# Editing an antibody Fv against a Malaciobacter DUF1902 protein

The target was a DUF1902 domain-containing protein from Malaciobacter, possibly a single domain of it.

Target sequence: MIIFEATIKENGIGGWFLELKDTTSQRVENCEDLKEFSETIEKMGLDYGGHVDEVKWIVDENVPQKHIVEVKEQMAKIQKELFNDSND

The site combined an exposed strand, the glycine-containing loop before it and neighbouring helices.

Starting Fv: VH: EVQLVQSGAEVKKPGASVKVSCKASGYISALLYIHWVRQAPGQGLEWIGGINPYSGRAVYRRKFQGRVTMTADTSTSTVYMELSSLRSEDTAVYYCARTFFIPYFDVWGQGTLVTVSS VL: DVQVTQSPSSLSASVGDRVTITCRSSQSNQNKRVLFRFSWYLHKPGKAPQLLIYETDSRASGVPDRFSGSGSGTDFTLTISSLQPEDFATYYCMQYYDGTFTFGQGTKVEIK

The predicted pose of the binder on its target:
Amino acid sequence: MIIFEATIKENGIGGWFLELKDTTSQRVENCEDLKEFSETIEKMGLDYGGHVDEVKWIVDENVPQKHIVEVKEQMAKIQKELFNDSND
Amino acid sequence: EVQLVQSGAEVKKPGASVKVSCKASGYISALLYIHWVRQAPGQGLEWIGGINPYSGRAVYRRKFQGRVTMTADTSTSTVYMELSSLRSEDTAVYYCARTFFIPYFDVWGQGTLVTVSS
Amino acid sequence: DVQVTQSPSSLSASVGDRVTITCRSSQSNQNKRVLFRFSWYLHKPGKAPQLLIYETDSRASGVPDRFSGSGSGTDFTLTISSLQPEDFATYYCMQYYDGTFTFGQGTKVEIK
């Protein structure tokens, strides 16, 4: 089973970032937004033949709800850009 | 607009196999799975399993392991679910559905009725 | 194995009524910081299921604000604050746990 952990963390200057951890190799990458996260996890998945069995989403202890909402909003936006863009 | 388009209705005899197709949008990702969920008459929704179309990696609910096979054809952007040793209780509408990043089904196919009768 | 018990199995209601549907899982979310464990779906005859609520209380795109979700641990609730004619359908909760997806048995909401 290939499991990655995506942890929403505070960046120490009023924003947030995503800590992406491969739980098999213990490799860790930090991503500033969902676009970088998407690109990074695709590259890491190539180490396993191009699949990830689970992404476990975790919120660090001191993350305000505002930042969780921002992450969810970026998730919705990137899904629309990747799957629903039918314009030139 | 993203759509999942499934093959047409099937009628099968007990003991036969059925293969249902689901044509997906062309985006391929290590995070994208196409799942199969069925609903028998008078019953609720039941998850069967899912496949990553890029890698061909499939996971199956334990109940169906040994009777279900999921495959993908990247050249046609189509995934398949084959269910073998059919019984009357396998009569159901079979849906394909998508997950991406997050484990919830945001896009669904139109459904395929499979009827198993003698 | 995770079991998800949904109640009631059916209910009759009038347009404008407040409707509450509950789900109870046999498995608690052991870590409250883990996201994306629970969602709600609407299913009408002859149509594909439709995502209503994800992550316990987040409305999917295009879902009216009369739909709300809540809950934690093993107990989760879907509320329709003022039932509309298009809301007569069967509703399913779904829990994602340990790589598997488990639906409740459904709640059929019928016109009184």

All binding effects described here were predicted from computed structures, and none was measured. Antibody residues are marked HC (heavy chain) or LC (light chain) and numbered sequentially along each chain, while unmarked residues belong to the target. Each mutant was built on and compared with the current lead, initially the starting Fv.

## HC A30V and HC I102T

This mutant outperformed the start in silico and became the current lead. In CDR-H1, valine kept alanine's backbone hydrogen bond to E42 and packed against E42 and V52, giving up H51 and the backbone pairing with V52. In CDR-H3, threonine retained M75, reached W57 and hydrogen-bonded to Q79. Its methyl and hydroxyl groups may suit that mixed surface, though neither edit was tested alone.

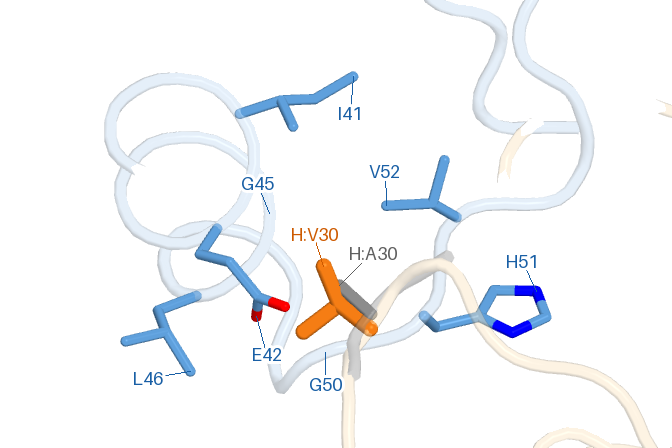
HC A30V, with the old side chain gray, the new one orange and target residues including E42, G50 and V52 blue. In every panel, a dashed line is a polar contact in that particular model; the text goes by what most predictions agree on, which may be fewer bonds.

## LC L35M and LC Y96F

Computed binding went down, so the pair was dropped. Methionine in CDR-L1 preserved leucine's contacts with W57 and V59 on the target strand and added I8. Phenylalanine in CDR-L3 lay against E54, as tyrosine had. These local contacts did not explain the decline, although HC Y104 lost its hydrogen bond to Q79 elsewhere.

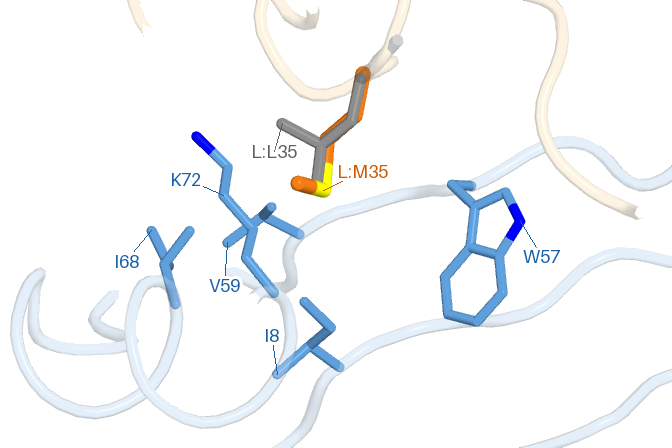
LC L35M beside target I8, W57 and V59.

## HC Y54H and LC Y96S

The predicted effect was strongly negative. Histidine in CDR-H2 still met G50 but no longer reached L46. Serine lost the tyrosine's contact with E54, and LC D98 now sat close to that acidic residue. Lost packing and repulsion between like charges may both have contributed.

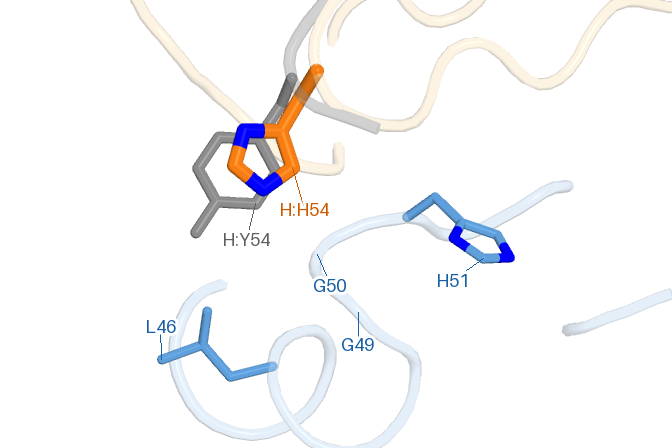
HC Y54H near target L46, G50 and H51.

## HC S55K and LC Y54R

Predicted affinity decreased. Lysine in CDR-H2 exchanged serine's H51 contact for packing on G49 and G50 and a hydrogen bond to the G49 backbone. Arginine, replacing a framework tyrosine that only grazed the target, bonded to the K72 backbone. LC E55 gained a salt bridge to K72, but hydrogen bonds from LC S58 to K72 and HC Y27 to E42 disappeared, perhaps outweighing the gains.

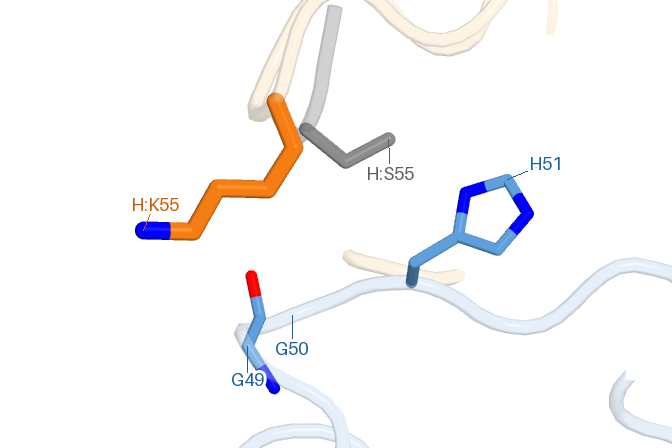
HC S55K beside target G49, G50 and H51.

## HC Y27V, HC R98K and HC Y104G

Together these edits were expected to hurt. Valine in CDR-H1 kept L82 but lacked the hydroxyl to bond with E42. In CDR-H3, lysine rested on F83 as arginine had, while glycine gave up the hydrogen bond to Q79. Removing the tyrosines plausibly cost polar contacts, and glycine may also have loosened the loop.

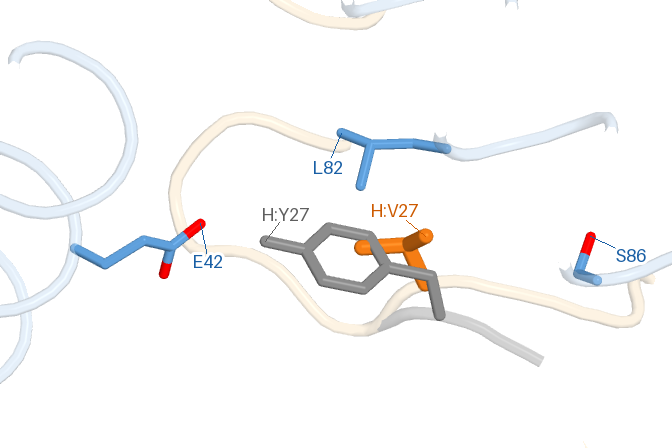
HC Y27V with target E42, L82 and S86.

## LC E55Y and LC Y96H

This mutant underperformed the current lead in silico by a wide margin. Tyrosine in CDR-L2 kept the K72 contact and added M75, and histidine stayed against E54. However, HC T102 lost its packing on W57 and M75. The new tyrosine may have competed with CDR-H3 for space, besides removing a negative charge next to K72.

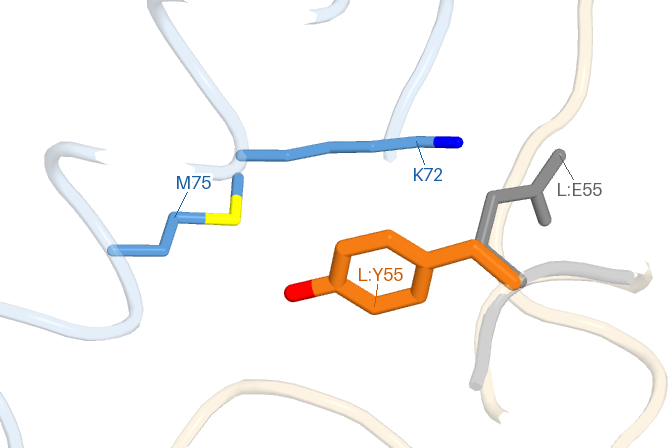
LC E55Y next to target K72 and M75.

## HC V30Y and HC D106N

Computed binding went down sharply. Tyrosine extended beyond valine's footprint to G45 and L46 and hydrogen-bonded to the helix backbone. Asparagine in CDR-H3 only brushed Q79, like the aspartate before it. HC F101 lost I78, so accommodating the large ring may have disturbed packing elsewhere, but the richer local contacts did not explain the result.

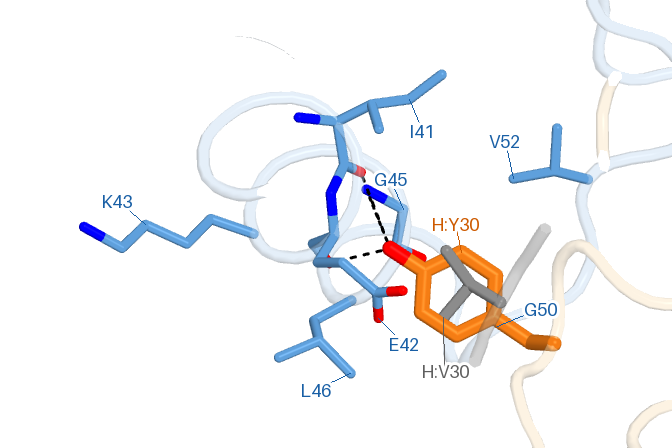
HC V30Y among target I41, E42, G45 and L46.

## HC V30A, HC T102I and LC R33N

The predicted effect was negative. The HC edits restored the starting residues, removing valine's packing on E42 and threonine's contacts with W57 and Q79. Asparagine in CDR-L1 preserved the backbone pairing with V59 but lost arginine's packing on V59 and E61. The reversions alone could have accounted for the decline, leaving asparagine's share unclear.

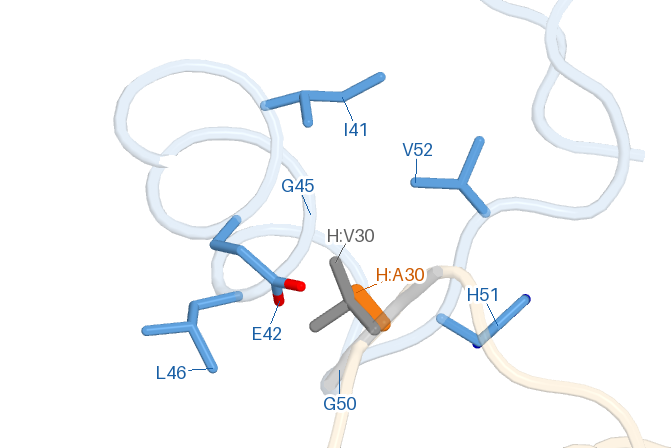
HC V30A near target E42, G50, H51 and V52.

## HC Y54K, HC F101L and LC Y96F

Predicted affinity increased, and all three edits entered the current lead. Lysine traded tyrosine's L46 contact for a salt bridge with E42. Leucine in CDR-H3 kept the backbone hydrogen bond to W57 and reached L34 and F37, while HC F100 took over I78. LC F96 remained against E54. Charge pairing and a better hydrophobic fit were plausible causes, but their effects could not be separated.

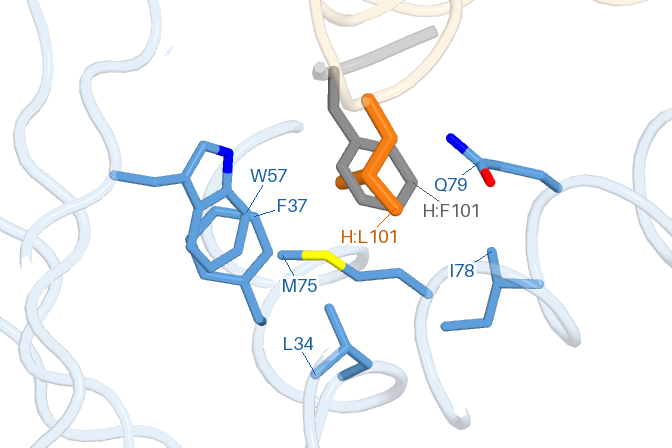
HC F101L among target L34, F37, W57, M75 and I78.

## HC Y27N, LC R33V and LC F96Y

The combination underperformed in silico and was set aside. Asparagine only skimmed L82 and S86, where tyrosine had packed. Valine maintained the backbone pairing with V59 but could not replace arginine's salt bridge to E61. The restored LC Y96 hydrogen-bonded to E54, apparently too little to offset those losses.

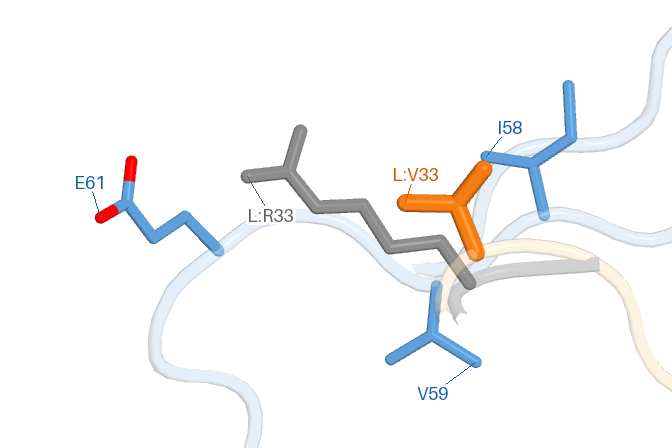
LC R33V alongside target I58, V59 and E61.

## HC L31T and LC L35M

Computed binding went up, making this mutant the current lead. Threonine in CDR-H1 kept leucine's I41 contact. Methionine held W57 and V59 and extended to K72, bridging strand and helix. HC R98 and HC Y104 gained hydrogen bonds to Q79, although HC L101 lost packing on F37 and W57. LC L35M had earlier been part of an unfavorable pair, so either its effect depended on its surroundings or threonine supplied the gain.

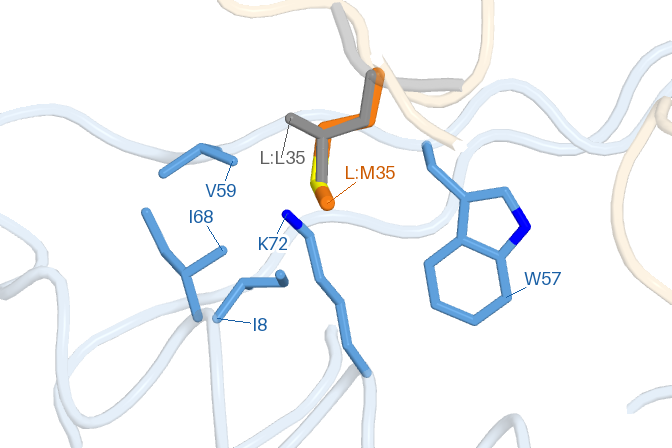
LC L35M with target W57, V59 and K72.

## LC V34G and LC M35L

Predicted affinity decreased steeply, and the Fv shifted on the target. Valine had made only glancing contact with K56, W57 and I58, whereas methionine had paired with the W57 backbone. Afterwards neither position held a steady contact, and HC V30 lost its backbone pairing with V52. Leucine had supported the strand pairing in earlier leads, which suggested that glycine's flexibility unsettled CDR-L1.

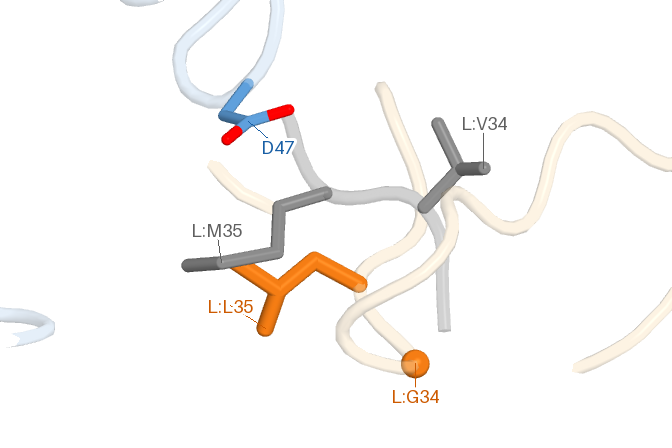
LC M35L and LC V34G with target D47, the old binder laid onto the new pose.

## HC R98F and LC R33F

Replacing these arginines was expected to hurt. HC F98 lay against Q79 and F83 without arginine's hydrogen bond to the Q79 backbone. LC F33 still paired with V59 and touched E61, but the salt bridge was gone. HC F100 and HC T102 also lost their bonds to Q79. Nonpolar rings seemed poor substitutes where the target offered hydrogen-bond acceptors.

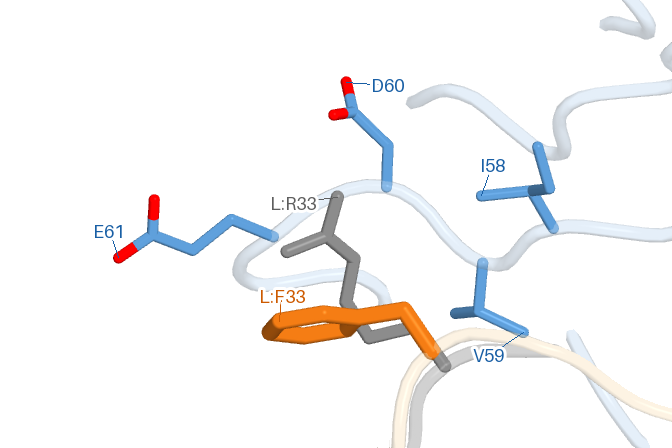
LC R33F near target V59, D60 and E61.

## HC V30I, HC L101F and LC M35L

The mutant heavily underperformed the current lead in silico. Isoleucine lost valine's contacts with G45 and H51 and its backbone pairing with V52, and CDR-H2 lost packing on G50 and H51. Phenylalanine added F37 and S38, while LC L35 stopped packing against W57 and K72. The bulkier HC side chains may have pushed the heavy chain away from the target loop.

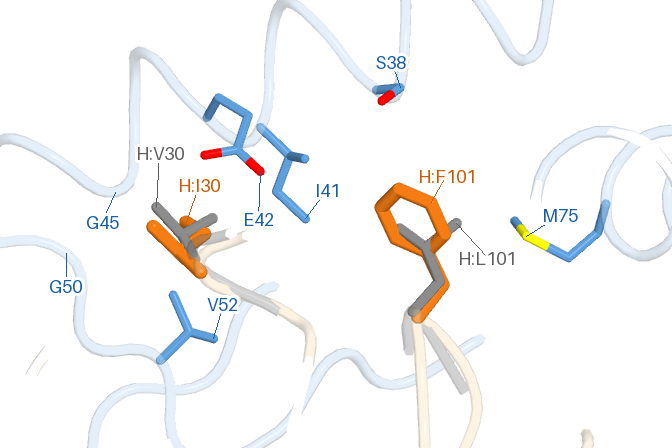
HC V30I and HC L101F with target S38, E42, V52 and M75.

## HC R98Q, LC M35F and LC D57Q

Here computed binding went down. HC Q98 retained F83 but not the bond to the Q79 backbone. Phenylalanine stayed paired with W57, exchanging V59 and K72 for I8 and I58. In CDR-L2, neutral glutamine lost aspartate's salt bridge to K72. A looser hold on the helix bearing K72 and Q79 was one possible cause.

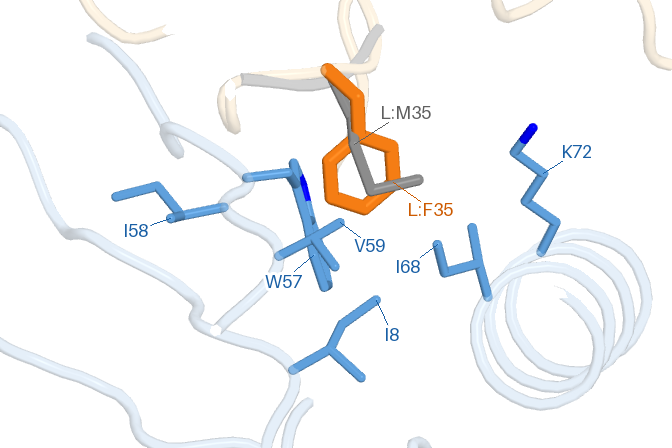
LC M35F among target I8, W57, I58 and K72.

## HC V30A, LC M35L and LC G99R

Predicted affinity was essentially unchanged, and the current lead stayed. Alanine and leucine preserved their backbone hydrogen bonds but packed less extensively. Arginine in CDR-L3, replacing a glycine that scarcely reached M1, lay against M1 and formed a salt bridge with D53, while HC R57 lost its own. Gains and losses may have cancelled.

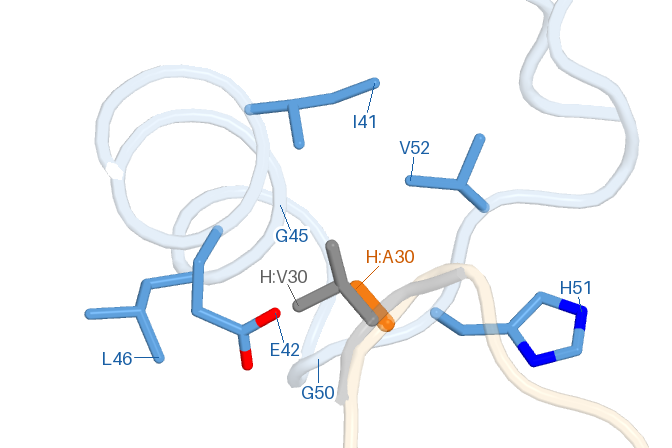
HC V30A beside target E42, G45, G50 and V52.

## HC R57I and LC R33Y

This pair had a negative predicted effect and was not kept. Isoleucine in CDR-H2 retained H51 but lost the salt bridge to D53. Tyrosine left V59 and E61 for E5, K56 and I58, and LC R37 lost its salt bridge to E54. Poorer charge matching along this acidic stretch was a likely explanation.

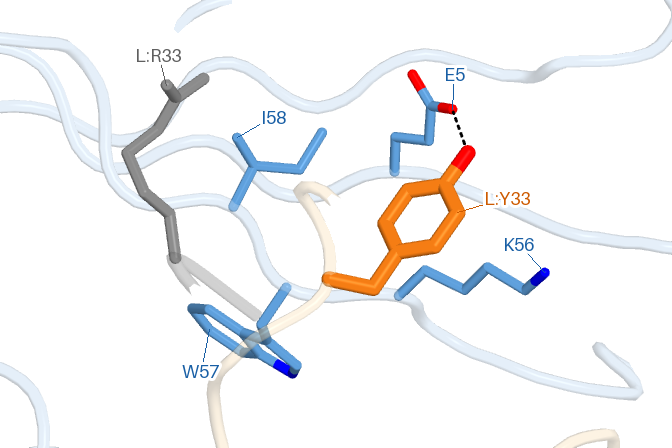
LC R33Y with target E5, K56 and I58, the old binder laid onto the new pose.

## The final design and what the predictions favor

The best design carried HC A30V, HC L31T, HC Y54K, HC F101L, HC I102T, LC L35M and LC Y96F. It far outperformed the start in silico, and its interface was modelled with confidence.

Final Fv: VH: EVQLVQSGAEVKKPGASVKVSCKASGYISVTLYIHWVRQAPGQGLEWIGGINPKSGRAVYRRKFQGRVTMTADTSTSTVYMELSSLRSEDTAVYYCARTFLTPYFDVWGQGTLVTVSS VL: DVQVTQSPSSLSASVGDRVTITCRSSQSNQNKRVMFRFSWYLHKPGKAPQLLIYETDSRASGVPDRFSGSGSGTDFTLTISSLQPEDFATYYCMQFYDGTFTFGQGTKVEIK

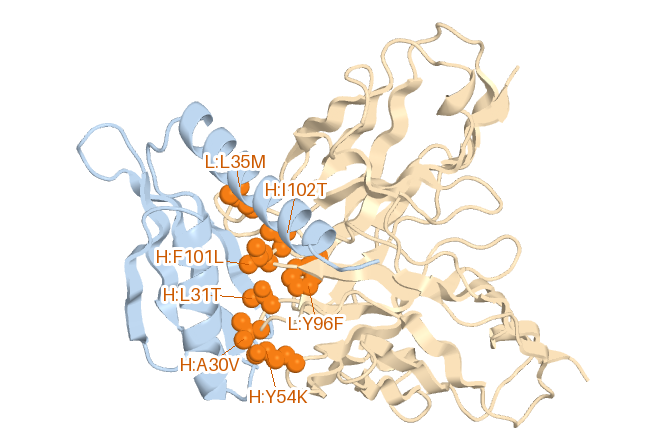
The final complex, with the target pale blue, the binder pale orange and side chains that differ from the start as orange spheres.

Because edits came in groups, preferences at single positions remain inferences. Along the target strand, the predictions favor backbone hydrogen bonds from LC R33 to V59 and from LC M35 and HC L101 to W57, with flexible hydrophobic side chains at the latter two positions. Near I41 and V52, they favor compact residues such as HC V30 and HC T31.

Around Q79, they favor hydrogen-bonding side chains at HC R98, HC T102 and HC Y104, beside the ring of HC F100. They also favor matched charges: HC K54 with E42, HC R57 with D53, LC R33 with E61 and LC D57 with K72.

The predictions argue against enlarging HC V30, replacing LC V34 with glycine, shrinking LC F96 to serine or histidine, and exchanging charged partners for neutral rings, even when the replacement touches more of the target.